Target, a MORN repeat protein from Panacagrimonas: MNRSPASRPQSKDAVQRVRTRPLAVDRRVRGDDGHMHPVGSVRGDDGRYYPPGYFLGQDGAYHPPGSFLGTDKCYHRHDEVRCSDGVYRHRDQFLGTDGNYHPKYSFLGDDGRYHPAGAYKGFDGKYHPRGSFRGQDGKYHHAGSFLGDDGAYHIAEARRAANGRYVVPADFTDKAKSDRKGVEC

Starting design, a 69-residue minibinder: SDEKFNEIVIKVRGKIMKKYNYDKLSDKELSSKIFDELYEVKKELTEFDYYEAFYVILQQLKEYKKENQ

Backbone model:
């Protein structure tokens, strides 16, 4: 074992980004939860705040503006279309030669698989997503991964628990309809 | 830039993991939540980078989901 724990990178760029739409971004009000929310945010029956323009659908869930109820009884985004197989997909996806739909600008790699634009072939001969990097362990890791004090790489969201393991938070906050519908969209 | 791209990927991915029990979301639900969060920063990305960010986040969250099963 060769090292002290790696520092987690901290991005300062989020607070330094220049925005070109000054008033809409900076207009916020304090909600009943004690937090600041954009003006026009909607407080749902679940106590959560949703961005301006969200509405409560027939399924008991909040959806972005322009969402519509499809023939499958599920809400879909305004830029989705129903494909010939009955599945709603983003209108800019295309049907690849592999019979699957892929995002715009995806390419067919020399491994016979589609990869998103920006993917690159690593030293291991495999395609990795944009932002991936080769760690000290010789393996490729997702953007923001850090070398923990346990000698392993962990994603940026991981935190060290009291028992010494790294854990990733998982939290279910959208419970509006699951018990009643039985249909998952 | 790659730094800005990575920052947005990490920010949106982290939001999804904190706001939702992503382990239990279907692929469609997961895609929808990623689009919701990316929509708020869409104008900060070129169209090219927007689609790259979406797919990168989706791939990474699907991989994490598999690892937790």
């Amino acid at each position: 074992m060769n090292r002290s724990p790696a520092s987690r990178p901290q991005s300062k760029d989020a607070v330094q980004r220049v925005r070109t739409r000054p008033l809409a971004v900076d207009r916020r009000v304090r909600g009943d939860d004690g937090h600041m929310h954009p003006v026009g945010s909607v407080r749902g029956d679940d106590g959560r705040y949703y961005p301006p323009g969200y509405f409560l659908g027939q399924d008991g869930a909040y959806h972005p503006p322009g969402s519509f109820l499809g023939t499958d009884k599920c809400y879909h985004r305004h830029d989705e279309v129903r494909c010939s197989d009955g599945v709603y997909r983003h209108r800019d996806q295309f049907l690849g030669t592999d019979g699957n739909y892929h995002p715009k600008y995806s390419f067919l790699g020399d491994d016979g698989r589609y990869h998103p634009a920006g993917a690159y072939k690593g030293f291991d001969g495999k395609y990795h997503p944009r932002g991936s990097f080769r760690g000290q362990d010789g393996k490729y890791h997702h953007a923001g991964s850090f070398l923990g004090d346990d000698g392993a790489y962990h994603i940026a969201e991981a935190r060290r628990a009291a028992n010494g393991r790294y854990v990733v938070p998982a939290d279910f906050t959208d419970k509006a309809k699951s018990d009643r519908k039985g249909v998952e969209c | 830039s790659d730094e800005k791209f990575n920052e947005i990927v990490i920010k949106v991915r982290g939001k999804i993991m904190k706001k939702y029990n992503y382990d239990k979301l279907s692929d469609k639900e997961l895609s929808s939540k990623i689009f919701d969060e990316l929509y708020e920063v869409k104008k900060e990305l070129t169209e090219f980078d927007y689609y790259e960010a979406f797919y990168v986040i989706l791939q990474q969250l699907k991989e994490y989901k598999k690892e937790n099963q």

The site is a broad stretch of the target's strands and loops. It offers charged side chains (Arg77, Glu80, Asp92, Lys104, Arg130, Glu157), rings (His90, Tyr105, His142) and nonpolar patches (Pro103, Pro116, Ala117, Pro129, Ala143, Ile155). The binder meets it with three helices. Below, residues numbered above 69 are the target's, and the rest are the binder's unless I say otherwise.

Nothing here is measured: the structures are predictions, and every effect on binding reflects how a structure prediction model rates the interface. Each mutant is built on and compared with the parent, meaning the best design up to that point.

M17Y/K43E leaves computed binding about the same. Met17, in helix 1, lies against the target's Ile155, Glu157 and Val168, whereas the stiffer tyrosine reaches only Val168. Nearby Lys19 gains backbone hydrogen bonds to Thr173 and Asp174, which may compensate. Position 43 makes no lasting contact with either charge. The starting design remains the parent.

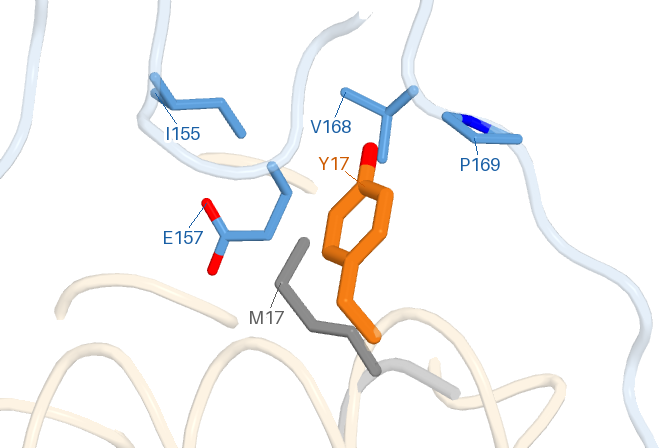
M17Y beside target Ile155, Glu157 and Val168, with the old side chain gray, the new one orange and target residues blue. These views use one predicted model apiece and draw its polar contacts as dashes; only those that persist from model to model count as bonds in the text.

N6S/V56F also scores level with the parent and is not kept. The shorter serine only grazes the target's Ala143, and Ile10 and Arg13 lose their hold on that loop too. In helix 3, phenylalanine rests on Pro129 just as valine does, so the larger side chain finds no new partner.

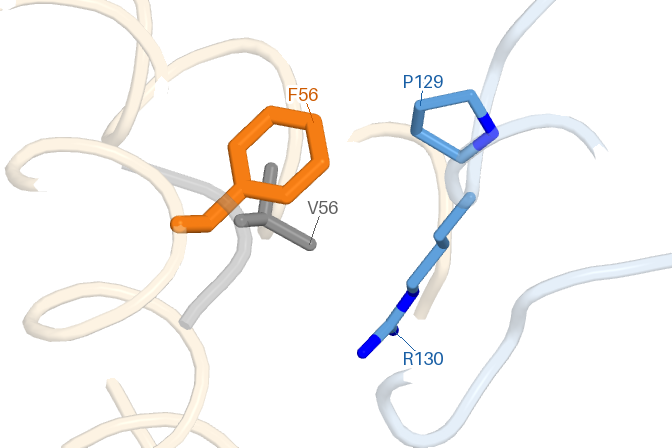
V56F with target Pro129 and Arg130.

With N21L/K33E/F35Y, computed binding hardly moves, so the parent stays. Loop residue 21 gives up the target's Phe172 and merely brushes Lys177 and Ser178, while position 33 has no steady partner either way. Tyr35, in helix 2, keeps the phenylalanine's contact with Arg77 and adds His90. The binder also shifts on the target, which blurs the individual effects.

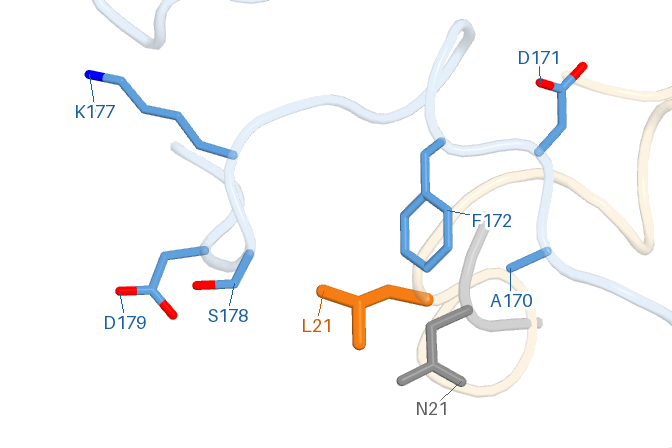
N21L near target Phe172, Lys177 and Ser178.

F5S/Y55L is inferior by the score and is dropped. Both mutations remove an aromatic ring. Phe5 in helix 1 lies against the target's Arg130, which serine scarcely reaches. Tyr55 in helix 3 covers Pro103 and Pro116, and leucine here retains only Pro103. Lost packing is a plausible cause, but this pair cannot say which position matters more.

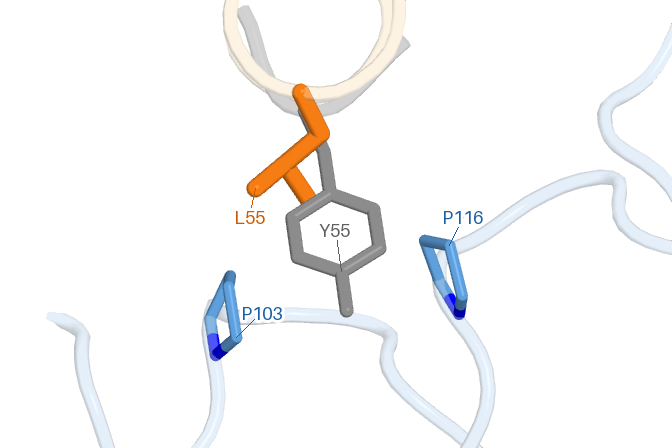
Y55L with target Pro103 and Pro116.

E3D/E29S/E52Y makes no real difference to computed binding, and none of it carries forward. Position 3 stays out of contact. Ser29 removes an acid from beside the target's Glu184 and hydrogen bonds to Asp179. Tyr52 settles on Pro116 in a shifted pose, giving up the glutamate's Ala117 contact, its hydrogen bond to the Gly118 backbone and its salt bridge to Arg130. Those interactions appear to be replaceable.

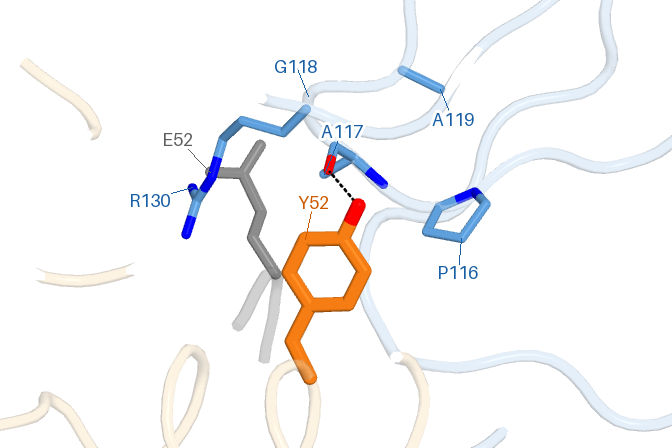
E52Y among target Pro116, Ala117, Gly118 and Arg130.

For I10E/E40Y/Q60S the score is again a tie, and the parent is unchanged. As the pose shifts, residue 10 in helix 1 moves from the target's Ala143 and Gly144 to Ala156. Tyr40 rests on the target's Pro51, which glutamate only skims. Ser60 still touches His142 but loses the hydrogen bond made by the longer glutamine.

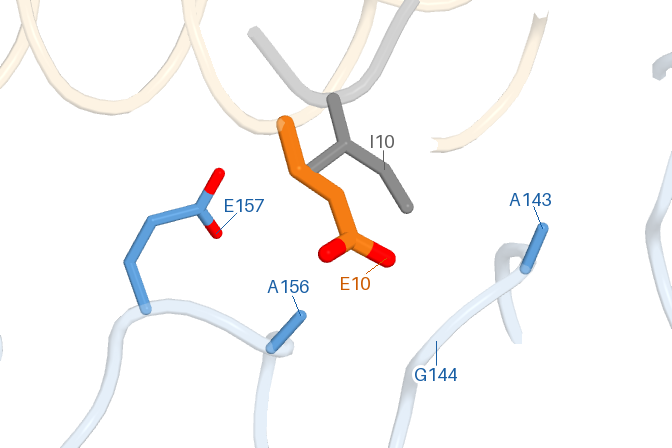
I10E with target Ala143, Gly144, Ala156 and Glu157.

Computed binding goes up with E3R/D49E, which becomes the parent. The contacts don't explain it well. Arg3 has no steady partner, and Glu49 in helix 3 makes the same salt bridge to the target's Arg130 that aspartate does. Elsewhere, Tyr51 gains packing on Tyr105 but loses its hydrogen bond to His90. Glutamate's extra reach and better helix propensity could help, though neither mutation is tested alone.

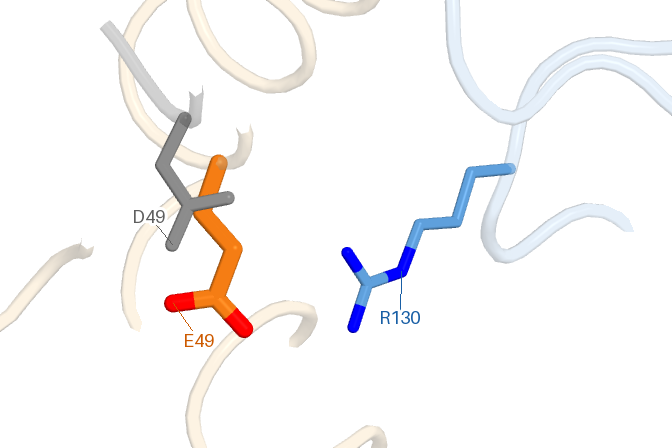
D49E facing target Arg130.

E29D/E52A is superior by the score, and both mutations carry forward. Residue 29 leaves the target's Val183 and just brushes Arg180. Alanine at 52 keeps the Ala117 contact while surrendering the Gly118 hydrogen bond and the Arg130 salt bridge, and Phe48 now reaches Gly118. A small, helix-friendly residue may sit comfortably here, with Asp2 and Glu49 still available to pair with Arg130. The credit could also belong to Asp29.

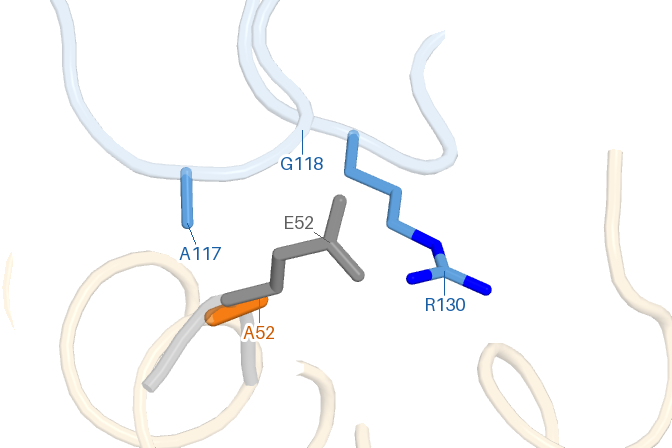
E52A with target Ala117, Gly118 and Arg130.

R13N/Y51V sends computed binding sharply down and is discarded. The model can no longer place the binder reliably, so only the parent's contacts offer clues. There, Arg13 in helix 1 forms a salt bridge with the target's Glu157 and a hydrogen bond to the Ala143 backbone. Tyr51 in helix 3 nestles among His90, Lys104 and Tyr105 and hydrogen bonds to Asp92. Asparagine lacks arginine's charge and length, and valine has neither ring nor hydroxyl. Either loss, or both, could be responsible.

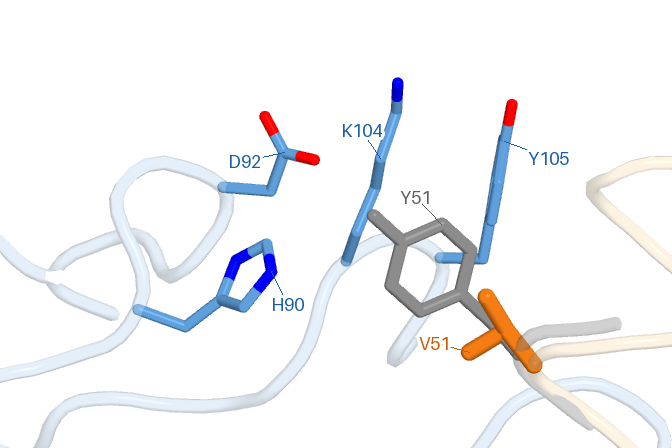
Y51V laid onto the parent's pose, with target His90, Asp92, Lys104 and Tyr105.

F5Y/F35Y raises computed binding and takes over as parent. Each mutation keeps a ring and adds a hydroxyl, a reasonable match for a surface of arginine and histidine. Tyr5 stays on the target's Arg130, Tyr35 adds His90 to its Arg77 contact, and Tyr51 recovers its packing on Asp92. Since F35Y also appears in an earlier tie, the gain may depend on Tyr5 or on the changed background.

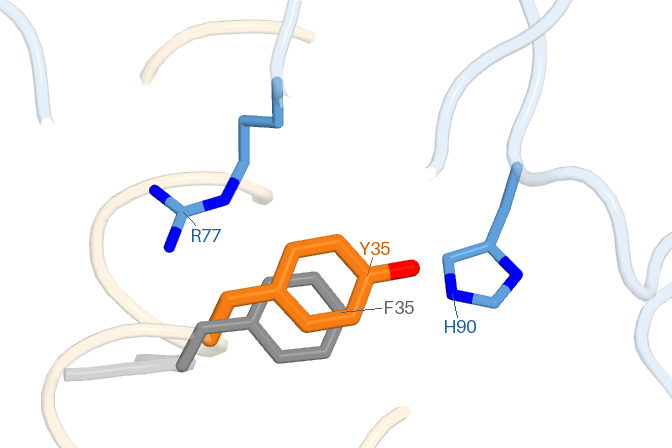
F35Y beside target Arg77 and His90.

F48K/Y55L/Y64F, all in helix 3, comes out superior by the score and is the new parent. Lys48 loses the target's Gly118 but still lies on Tyr105 and Ala117, as a lysine's long hydrocarbon stem allows. Leu55 this time covers both Pro103 and Pro116. Phe64 sits on His142 and Ile155, where the parent's tyrosine has no steady contact. The pose shifts, bringing Phe54 onto Pro103 and Glu49 against Arg130, so the gain may come from the helix seating differently as a whole. Leucine is evidently acceptable at 55, which casts suspicion on Ser5 in F5S/Y55L, although the backgrounds differ.

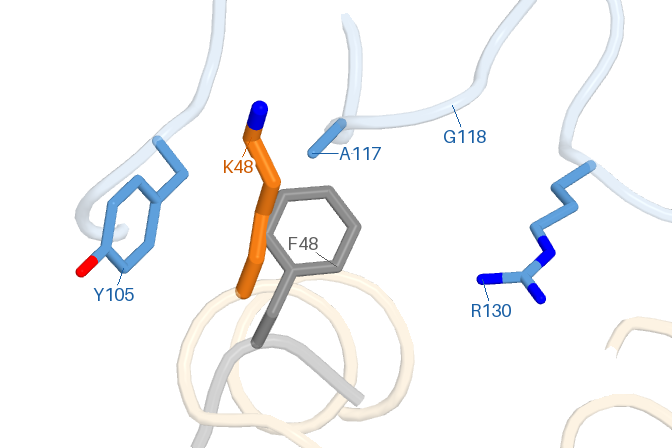
F48K with target Tyr105, Ala117, Gly118 and Arg130.

D2Q/E49D has no clear effect on computed binding and is not adopted. Neutral Gln2 loses the salt bridge to the target's Arg130. Asp49 keeps its own salt bridge but no longer packs against that arginine. A single acid seems enough here, and the tie weakens the case that glutamate's length drives the earlier E3R/D49E gain.

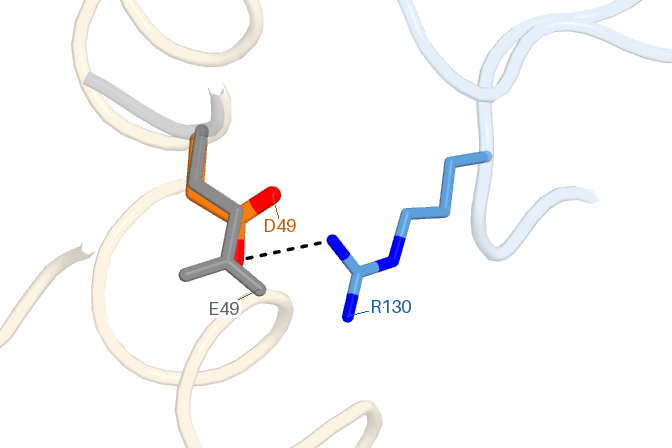
E49D next to target Arg130.

N21H/K48R is on a par with the parent, which stays. His21 reaches the target's Phe172, where the parent's asparagine makes no lasting contact. Arg48 lies on Tyr105 and Ala117 just as lysine does, suggesting that either long, basic side chain can fill this spot.

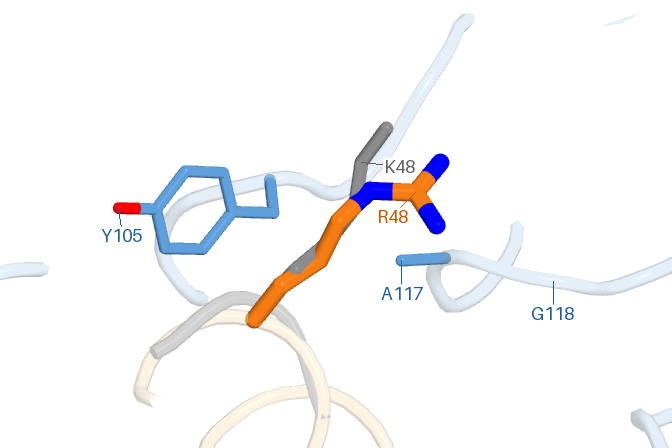
K48R with target Tyr105, Ala117 and Gly118.

Computed binding holds steady with K43D/A52E/F54Y, and these mutations are left behind. Position 43 still has no partner, and Tyr54 meets the target's Pro103 as phenylalanine does. Glu52 regains its salt bridge to Arg130, while Glu49 loses its packing there. The two acids may be competing for one arginine, but the tie also shows that alanine is not required at 52.

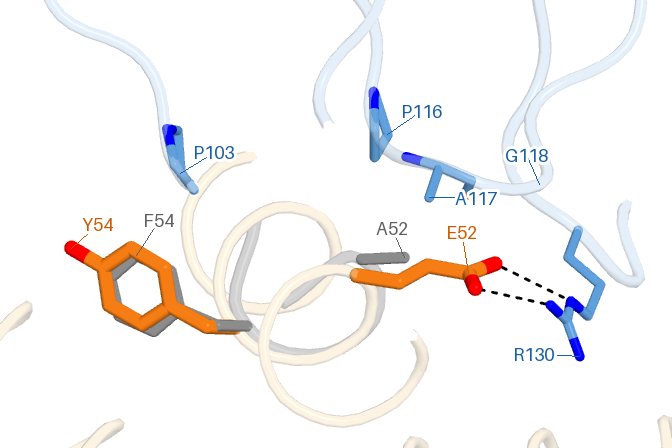
A52E and F54Y with target Pro103, Pro116, Ala117 and Arg130.

With I10K/D36S, computed binding goes down, and the parent is retained. Ile10 spans the target's Ala143 and Ala156, whereas lysine holds only Ala156. In helix 2, Ser36 makes a hydrogen bond to Arg77 in place of aspartate's salt bridge. Glutamate at 10 also touches only Ala156 in an earlier tie, so the lost charge pair is a reasonable suspect, though lysine may contribute.

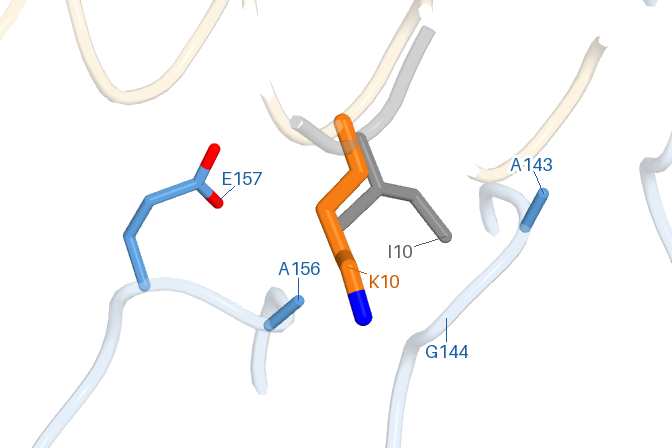
I10K near target Ala143, Gly144, Ala156 and Glu157.

The best design overall carries E3R/F5Y/E29D/F35Y/F48K/D49E/E52A/Y55L/Y64F. Its computed binding is far above that of the starting design, and its interface is predicted with confidence.

Final sequence: SDRKYNEIVIKVRGKIMKKYNYDKLSDKDLSSKIYDELYEVKKELTEKEYYAAFLVILQQLKEFKKENQ

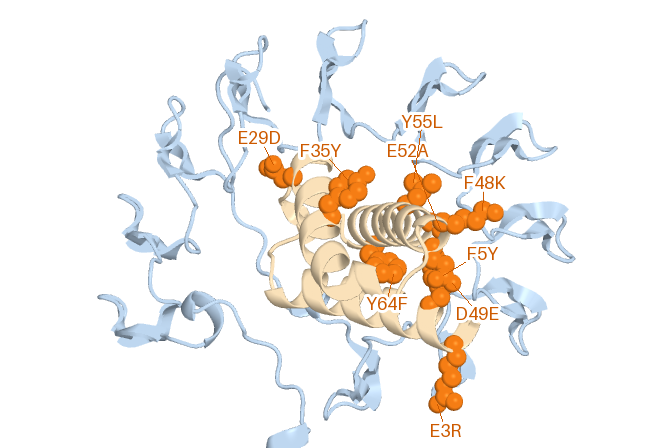
The final complex, with the target pale blue, the binder pale orange and side chains that differ from the start as orange spheres.

So what does this target want? The predictions favor keeping Arg13 opposite the target's Glu157, and Tyr51 among His90, Asp92, Lys104 and Tyr105. They favor an acid at 36 for Arg77, and an acid at 49 with an aromatic ring at 5 for Arg130. The best design also has Tyr35 on His90 and salt bridges from Lys28 to Glu80 and from Glu47 to Lys104, though those last two binder positions are never varied.

Between the charge pairs, the models favor nonpolar packing: Ile10 on the target's Ala143 and Ala156, Met17 by Ile155 and Val168, Phe54, Leu55 and Val56 along the prolines, and Phe64 on His142 and Ile155. Lysine or arginine suits position 48, and alanine suffices at 52. Adding acids around Arg130 brings no evident predicted gain.

The combinations to avoid are those that strip out a ring or a charge pair: R13N/Y51V above all, then F5S/Y55L and I10K/D36S. Because every mutant changes several residues, the preference at any one position remains an inference.